# Reshaping a nanobody against the BUD31 homolog

The nanobody in this study covered a mostly helical surface of the eukaryotic protein BUD31 homolog. One helix offered an exposed leucine among polar and acidic residues, while a second, rich in arginines and aromatic rings, led into a short loop. All structures and binding changes described here were computed, and none was measured.

Target sequence: MPKVKRSRKPPPEGWELIEPTLDELDQKMREAETESHEGKRKVEALWPIFRIHHQKSRYIFDLFYKRKAISRTLYDYCIKEVMRIRT

Starting nanobody: QVQLQESGGGLVQAGGSLRLSCAASGRISDLNLLGWYRQAPGKERELVATINSRDYTKYADSVRGRFTIARDNAKNTVYLQMNSLNPEDTAVYYCNALRPGPRPFEIPDYWGQGTQVTVSS

This is the structural model for those sequences.
Amino acid sequence: MPKVKRSRKPPPEGWELIEPTLDELDQKMREAETESHEGKRKVEALWPIFRIHHQKSRYIFDLFYKRKAISRTLYDYCIKEVMRIRT
Amino acid sequence: QVQLQESGGGLVQAGGSLRLSCAASGRISDLNLLGWYRQAPGKERELVATINSRDYTKYADSVRGRFTIARDNAKNTVYLQMNSLNPEDTAVYYCNALRPGPRPFEIPDYWGQGTQVTVSS
């Protein structure tokens, strides 16, 4: 089965620790984007996507600042590559 | 809500070993990141070891090669095997779990009460 990578550059050390949670949140975003919006206003259809995007950002922030569980290099990678890739 | 309870701390001679256990009231397989932190008097709490849902582990440099984190989902327990202990390992050790919550803007953070480890020279 072919693998789909988010970036062609190898991620920094420690990526494997946080990847499952980020994948889970990305899956929730894809489900929210394809969910039926019949009978919903555009703003109501987008709320789950904005909420999941914020949750992803908060997770990365807490890992670095509160938990000190990831390096500055990995934090910067997440902010620049992971958060900016999703719109 | 998840409650965490540490056990296995105590007094040990330098070079000795201890095994810490952390029992969870909920399923640990539902938690994204599990770990051990420690805090010595007058110092900030620091990461010791962490393990994710796919068994990827990370260790602080000061404990690498001496400590091993493991989890047993059937027993809802996380372990920290500590070998070759030295006095600088003296601290209160806390079990921790982290997962994104079901509500927006929430990252639930669960901590145990801590267990004292004292290593005499």
């Amino acid at each position: 089965m072919p693998k789909v990578k988010r970036s062609r550059k190898p991620p920094p050390e420690g990526w494997e620790l946080i990847e499952p949670t980020l994948d889970e949140l990305d899956q929730k975003m894809r489900e929210a984007e394809t969910e039926s919006h019949e009978g919903k206003r555009k703003v109501e259809a987008l709320w789950p996507i904005f909420r999941i995007h914020h949750q992803k950002s908060r997770y990365i922030f807490d890992l670095f600042y509160k938990r000190k569980a990831i390096s500055r290099t990995l934090y910067d990678y997440c902010i620049k590559e992971v958060m900016r890739i999703r719109t | 809500q998840v409650q965490l309870q540490e056990s296995g701390g105590g007094l040990v001679q330098a070079g000795g070993s201890l095994r810490l256990s952390c029992a969870a009231s909920g399923r640990i397989s539902d938690l994204n990141l599990l770990g051990w932190y420690r805090q010595a008097p007058g110092k900030e709490r620091e990461l010791v070891a962490t393990i994710n849902s796919r068994d990827y582990t990370k260790y602080a440099d000061s404990v690498r090669g001496r400590f091993t984190i493991a989890r047993d989902n059937a027993k809802n327990t996380v372990y920290l095997q500590m070998n070759s202990l030295n006095p600088e390992d003296t601290a209160v050790y806390y079990c921790n779990a982290l997962r994104p919550g079901p509500r927006p803007f929430e990252i639930p953070d669960y901590w145990g009460q801590g267990t004292q480890v004292t290593v005499s020279s």

Residues are numbered sequentially along each chain, not by an antibody scheme. The binder's CDR1 and CDR2 lay mainly against target E16 to E24, and CDR3 ran along target R51 to R67. Each mutant was made from the working design, the best so far, and compared with it. All mutations were in the binder.

## 1. P104->Y

In CDR3, P104 rested against target R51. Replacing it with tyrosine left the predicted binding essentially unchanged, and the mutation was not kept. The ring touched target R51 and I52, and the backbone of binder R103 gained a hydrogen bond to target Q55, without a net benefit.

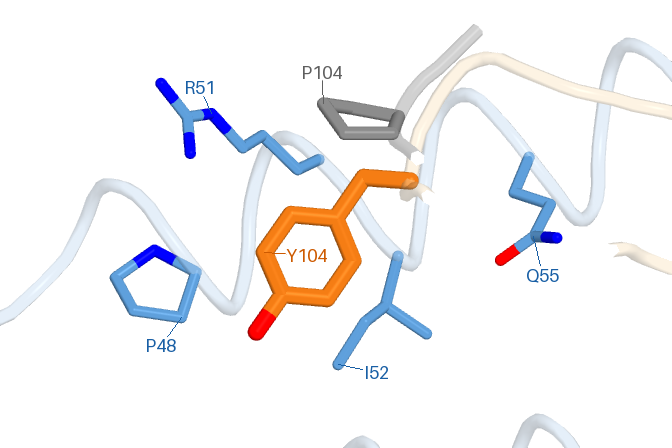
P104->Y near target R51, I52 and Q55, with the old side chain gray, the new one orange and target residues blue. In every panel, a dashed line is a polar contact in that particular model; the discussion ignores those that don't recur across predictions.

## 2. R54->N

R54 of CDR2 lay against target P20 and was changed to asparagine. The prediction stayed level, so arginine remained. The shorter side chain only grazed P20, suggesting that this contact contributed little.

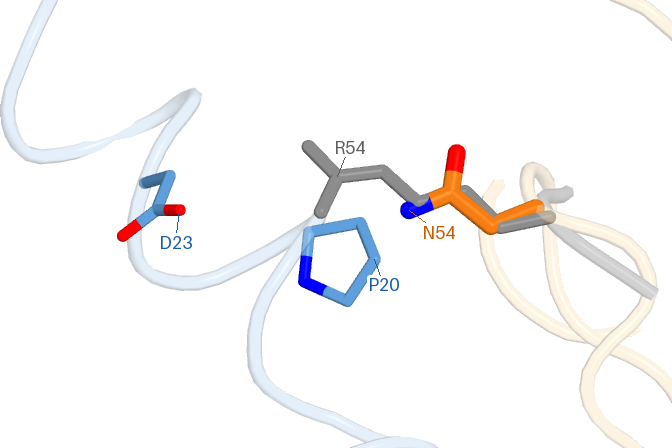
R54->N beside target P20 and D23.

## 3. Y56->P

Proline replaced Y56, a CDR2 residue covering target E16 and L17. This was predicted to destabilize the complex severely and was discarded. No reliable pose emerged. Proline restricts the backbone and cannot donate a backbone hydrogen bond, so it may have distorted CDR2.

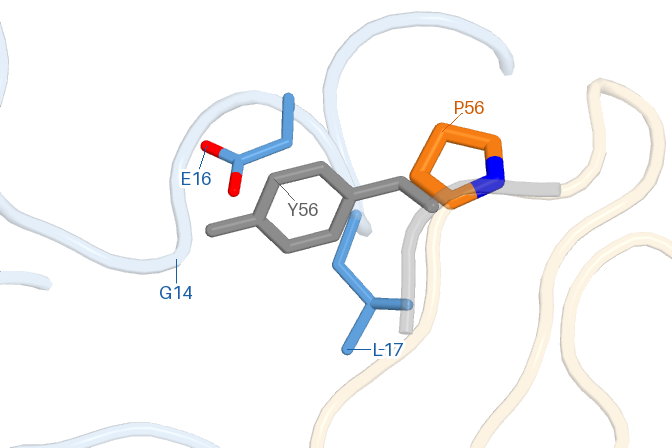
Y56->P near target G14, E16 and L17.

## 4. N52->L and I107->M

N52 in CDR2 hydrogen-bonded to the backbone of target E16 and L17 and leaned on L17, while I107 in CDR3 contacted target Q55 and R58. The double mutant came out behind in the prediction and was dropped. Its pose was uncertain. Leucine cannot make asparagine's hydrogen bonds, a plausible cause, although methionine may have contributed.

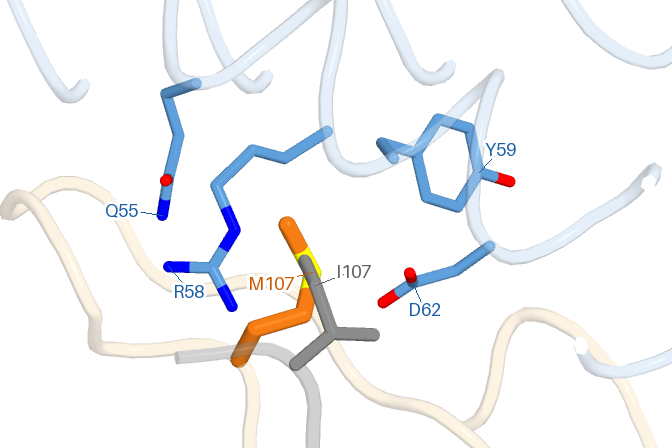
I107->M near target Q55, R58, Y59 and D62.

## 5. I107->P

I107, against target Q55 and R58, was next changed to proline alone. The modelled interaction got stronger, and this mutant became the working design. The contacts did not explain why: P107 had no consistent partner, and target R67 lost its hydrogen bond to binder N96 and its contact with binder L98. Proline may have favored a suitable CDR3 shape.

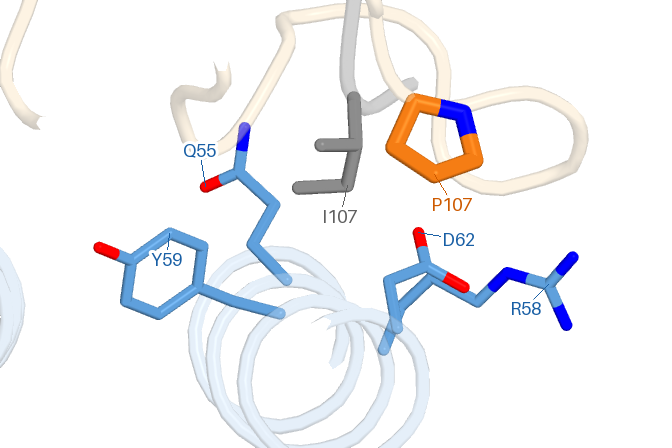
I107->P near target Q55, R58, Y59 and D62.

## 6. S53->Q

Glutamine replaced S53 of CDR2, which only brushed target P20. The result was a predicted gain, and Q53 was carried forward. It settled against P20 and hydrogen-bonded to target T21 and E24, although binder K58 lost touch with target L17. The longer polar side chain probably reached partners that serine could not.

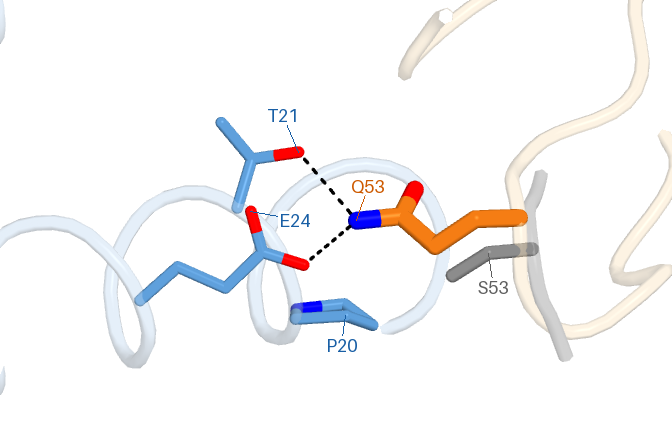
S53->Q beside target P20, T21 and E24.

## 7. N52->W and R54->P

This mutant changed both N52, bonded to the backbone of target E16 and L17, and R54, which contacted target P20. The modelled interface deteriorated sharply, and neither mutation was kept. The nanobody could not be placed with confidence. Tryptophan may have crowded the site while removing asparagine's bonds, or proline may have bent the loop.

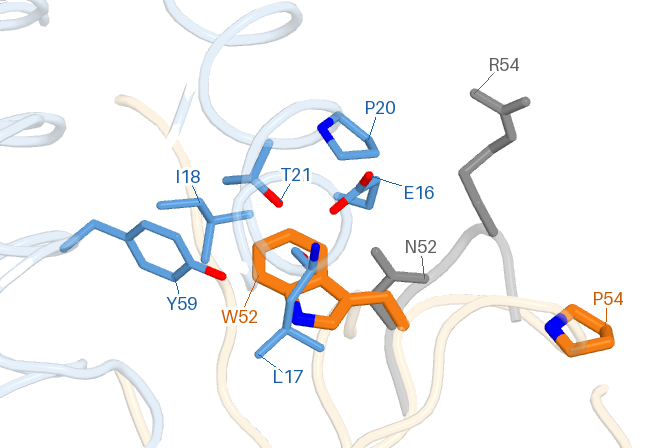
N52->W and R54->P, overlaid on the earlier pose, near target E16, L17, P20 and T21.

## 8. N32->T and P100->R

N32 in CDR1 hydrogen-bonded to target T21 and E24, and P100 in CDR3 sat against target T21, L25 and Y59. Changing both caused a large predicted loss, so the working design stood. R100 formed a salt bridge with E24, but T32 hardly reached the target. Hydrogen bonds from binder Q53 to E24 and from binder G101 to target Q55 also vanished. The new charge pair apparently could not replace the lost bonds and packing.

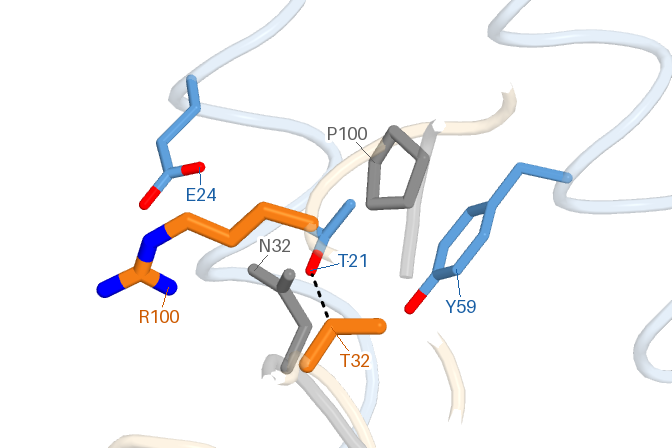
P100->R and N32->T near target T21, E24 and Y59, with the old binder overlaid on the new pose.

## 9. P104->D

P104, whose backbone now hydrogen-bonded to target H54, was changed to aspartate. The prediction hardly moved, and proline stayed. D104 only skimmed H54 and made no salt bridge with nearby target R51, so its charge seemed to go unused.

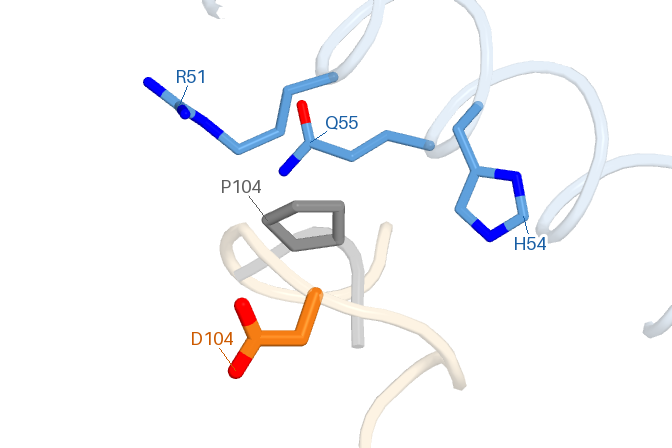
P104->D near target R51, H54 and Q55.

## 10. Y56->N and P104->N

Asparagine replaced both Y56, on target E16 and L17, and P104, bonded through its backbone to target H54. The mutant drew level in the prediction and was not adopted. N56 touched only E16, and N104 had no steady partner. Binder K58 regained target L17 and binder P107 met target D62, perhaps compensating. The ring at 56 appeared dispensable.

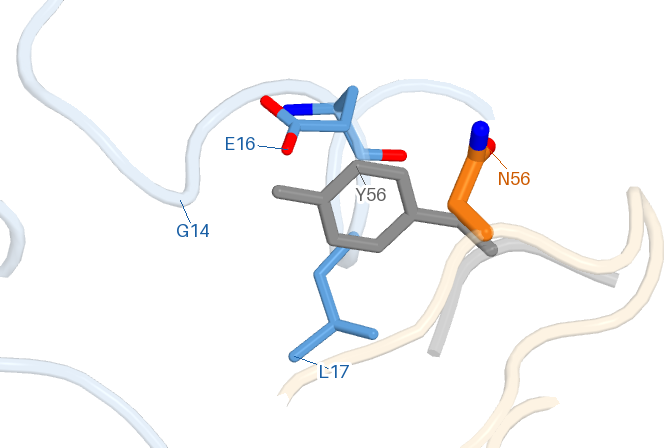
Y56->N near target G14, E16 and L17.

## 11. Y56->A and P100->V

Y56, covering target E16 and L17, became alanine, while P100, against target T21, L25 and Y59, became valine. The pair was predicted to stabilize the complex, and both entered the working design. A56 still touched E16, and V100 kept proline's partners. Binder K58 traded its hydrogen bond to target A69 for packing, and binder L98 left target L63. Valine may have fitted this partly hydrophobic patch better, but neither mutation was tested alone.

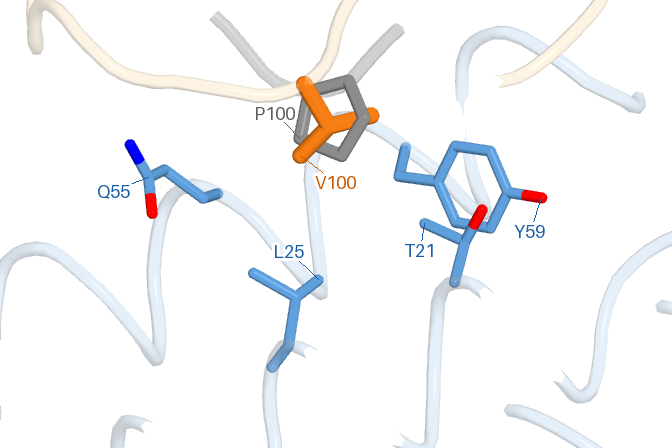
P100->V near target T21, L25, Q55 and Y59.

## 12. K58->V and P108->L

K58 of CDR2 lay against target A69, and P108 of CDR3 was just within reach of target D62. With valine and leucine in their places, the modelled interaction got weaker, and both were rejected. V58 contacted target L17, and L108 met target R58 and D62. However, binder N32 stopped packing against target T21, and binder D109 came close to D62, where the two negative charges may have repelled.

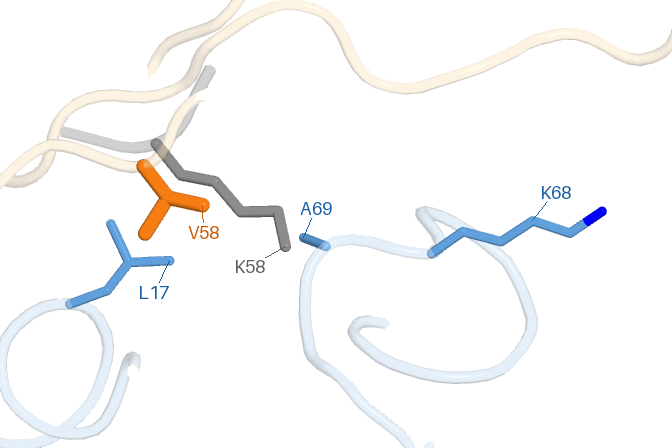
K58->V near target L17, K68 and A69.

## 13. T50->Q

Glutamine replaced T50, a CDR2 residue touching target L17. The mutant fell behind in the prediction, so threonine was retained. Q50 reached both L17 and target A69, but binder L47 and K58 lost their contacts with A69. The longer side chain seemed to displace its neighbors.

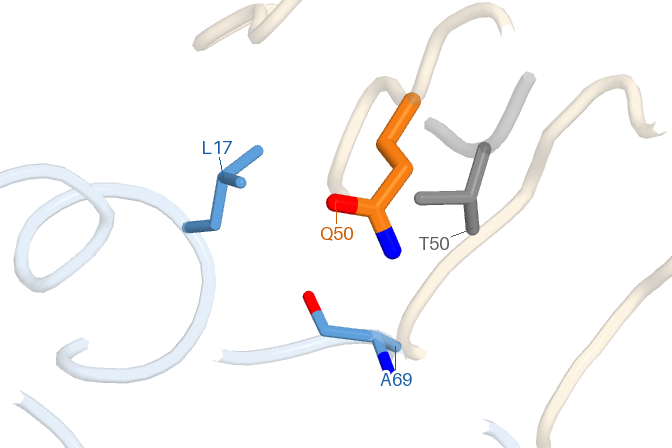
T50->Q beside target L17 and A69.

## 14. K58->G and P104->S

K58, against target A69, became glycine, and P104, now against target R51, became serine. The outcome was a predicted loss, and the pair was set aside. G58 made no lasting contact, although the backbone of S104 bonded to target Q55, and binder P102 and F105 gained contacts. Since position 104 had tolerated other residues, removing lysine was the likelier cause.

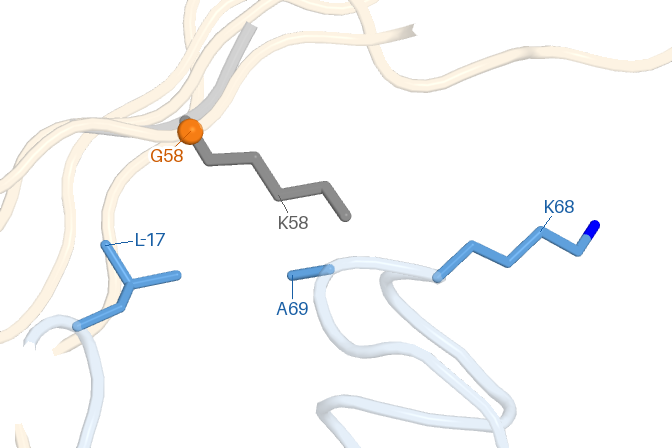
K58->G near target L17, K68 and A69.

## 15. N52->S

N52, hydrogen-bonded to the backbone of target E16 and L17, was shortened to serine. The modelled interface deteriorated, and asparagine stayed. S52 still touched L17 but no longer bonded to the backbone, probably because its hydroxyl fell short. This single mutation pointed directly to the value of the amide.

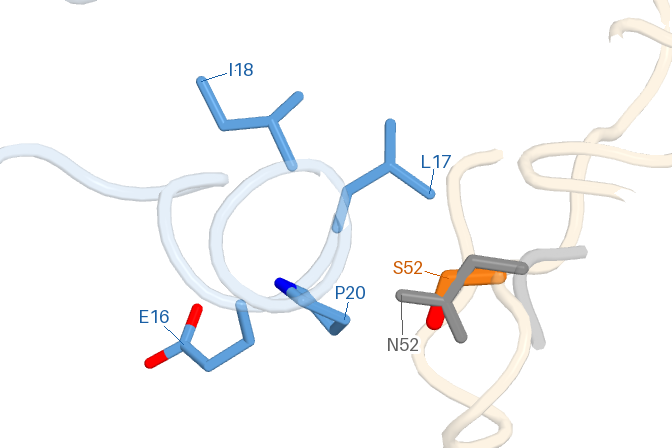
N52->S near target E16, L17, I18 and P20.

## 16. G101->N and P104->Y

In CDR3, G101 now only grazed target Q55, and P104 rested on target R51. The asparagine and tyrosine mutant came out ahead in the prediction and became the working design. Both new residues hydrogen-bonded to Q55 through their backbones. Binder V100 exchanged target Y59 for E24, binder P102 reached target K28, and framework Y37 gained a bond to target R67. The loop had probably settled differently. P104->Y alone had been neutral, but in an earlier design, so the credit could not be assigned.

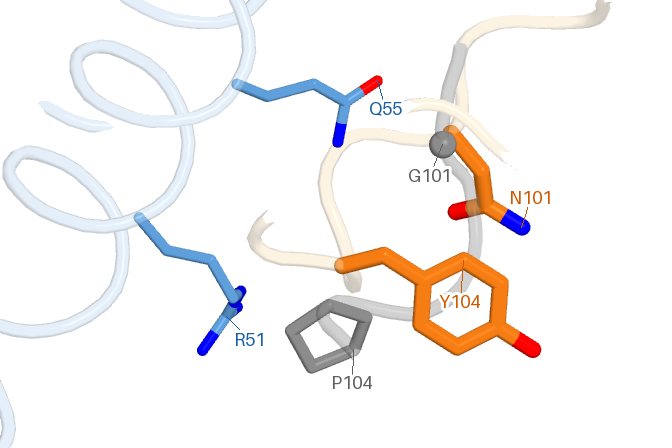
G101->N and P104->Y near target R51 and Q55.

## 17. N52->D and P102->S

Aspartate replaced N52, the backbone partner of target E16 and L17. Serine replaced P102, which contacted target K28 and I52 and bonded through its backbone to target R51. Together they were predicted to destabilize the complex, and neither was kept. D52 lost the backbone bonds, plausibly because aspartate lacks the amide's hydrogen donor. S102 bonded through its backbone to R51 and target Q55 but gave up proline's packing.

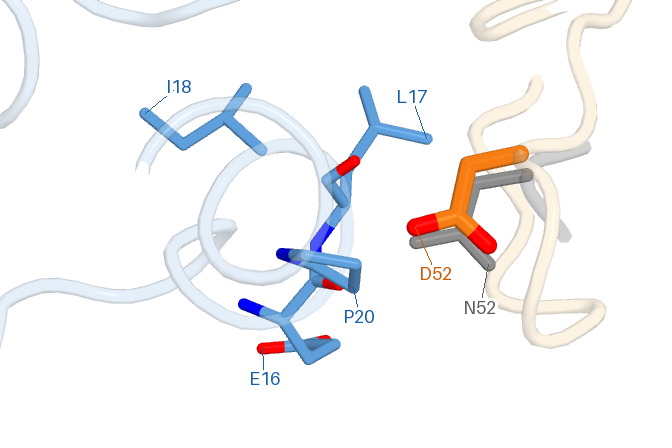
N52->D near target E16, L17, I18 and P20.

## 18. L98->K and F105->Y

In CDR3, L98 touched target Y59. F105 nestled against target W47, F50, R51 and H54, with backbone bonds to H54 and target Q55. The modelled interaction of the double mutant was far weaker, and it was abandoned. The nanobody took a different pose, with K98 on target L17 and Y105 lacking a steady partner. Either a charge at 98 or a hydroxyl in the aromatic patch could have been responsible.

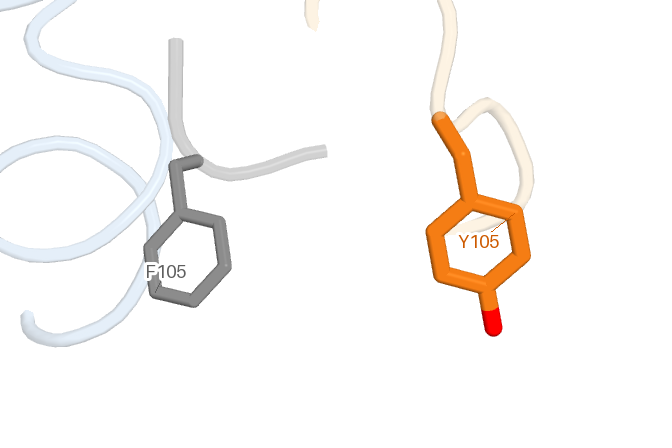
F105->Y, with the old binder overlaid on the new pose and no target residues drawn.

## 19. V100->M

Methionine replaced V100, which lay against target T21, E24 and L25. This brought a predicted loss, and valine remained. M100 contacted target T21, L25, Q55 and Y59, but binder F105 lost its backbone bond to Q55, binder P107 left Q55, and binder E106 stopped packing against target R58. The extra length probably pushed CDR3 out of place.

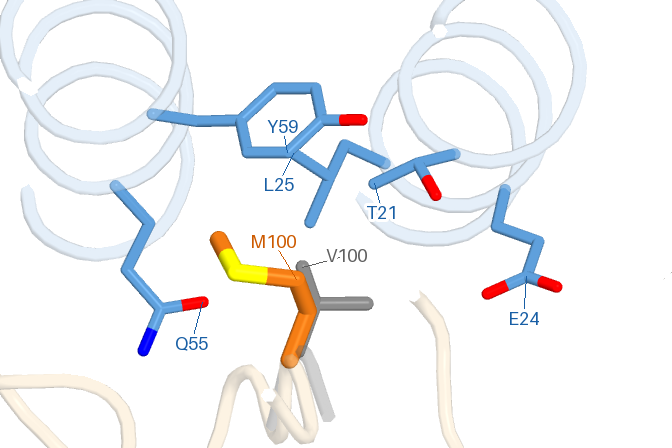
V100->M near target T21, E24, L25, Q55 and Y59.

## What the predictions favor

Mutant 16 was the best overall, carrying S53->Q, Y56->A, P100->V, G101->N, P104->Y and I107->P. It came out far ahead of the start in the prediction, with a confidently modelled interface.

Final nanobody: QVQLQESGGGLVQAGGSLRLSCAASGRISDLNLLGWYRQAPGKERELVATINQRDATKYADSVRGRFTIARDNAKNTVYLQMNSLNPEDTAVYYCNALRVNPRYFEPPDYWGQGTQVTVSS

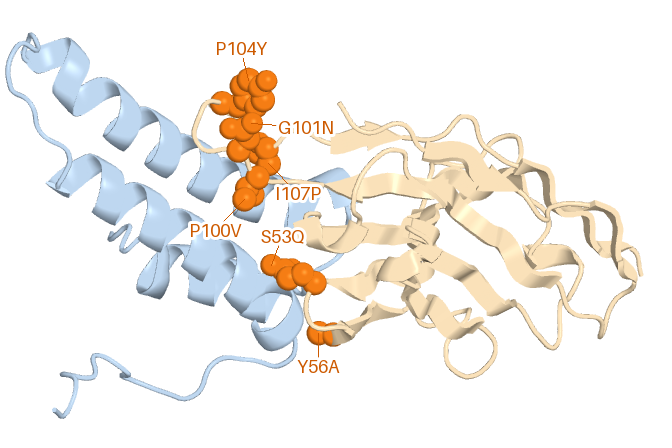
The final complex, with the target pale blue, the binder pale orange and the changed side chains as orange spheres.

Along the target helix from E16 to E24, the predictions favored well-placed amides: binder N52 for the backbone of E16 and L17, Q53 for P20 and T21, and probably N32 for T21 and E24. Every mutant that replaced N52 fell behind. Compact T50 suited target L17, and lysine at 58 appeared useful beside target A69.

In CDR3, they favored a compact hydrophobic residue at 100, proline at 107, and backbone hydrogen bonds to target R51, H54 and Q55. Binder F105 filled the aromatic patch and L98 covered target Y59, though these were only changed together. Acidic E106 and D109 paired with target R58 and R67 but were never varied.

Binder positions 54, 56 and 104 tolerated some change. The predictions argued against proline at 56, long side chains at 50 or 100, and any new contact that displaced those already holding the modelled interface together.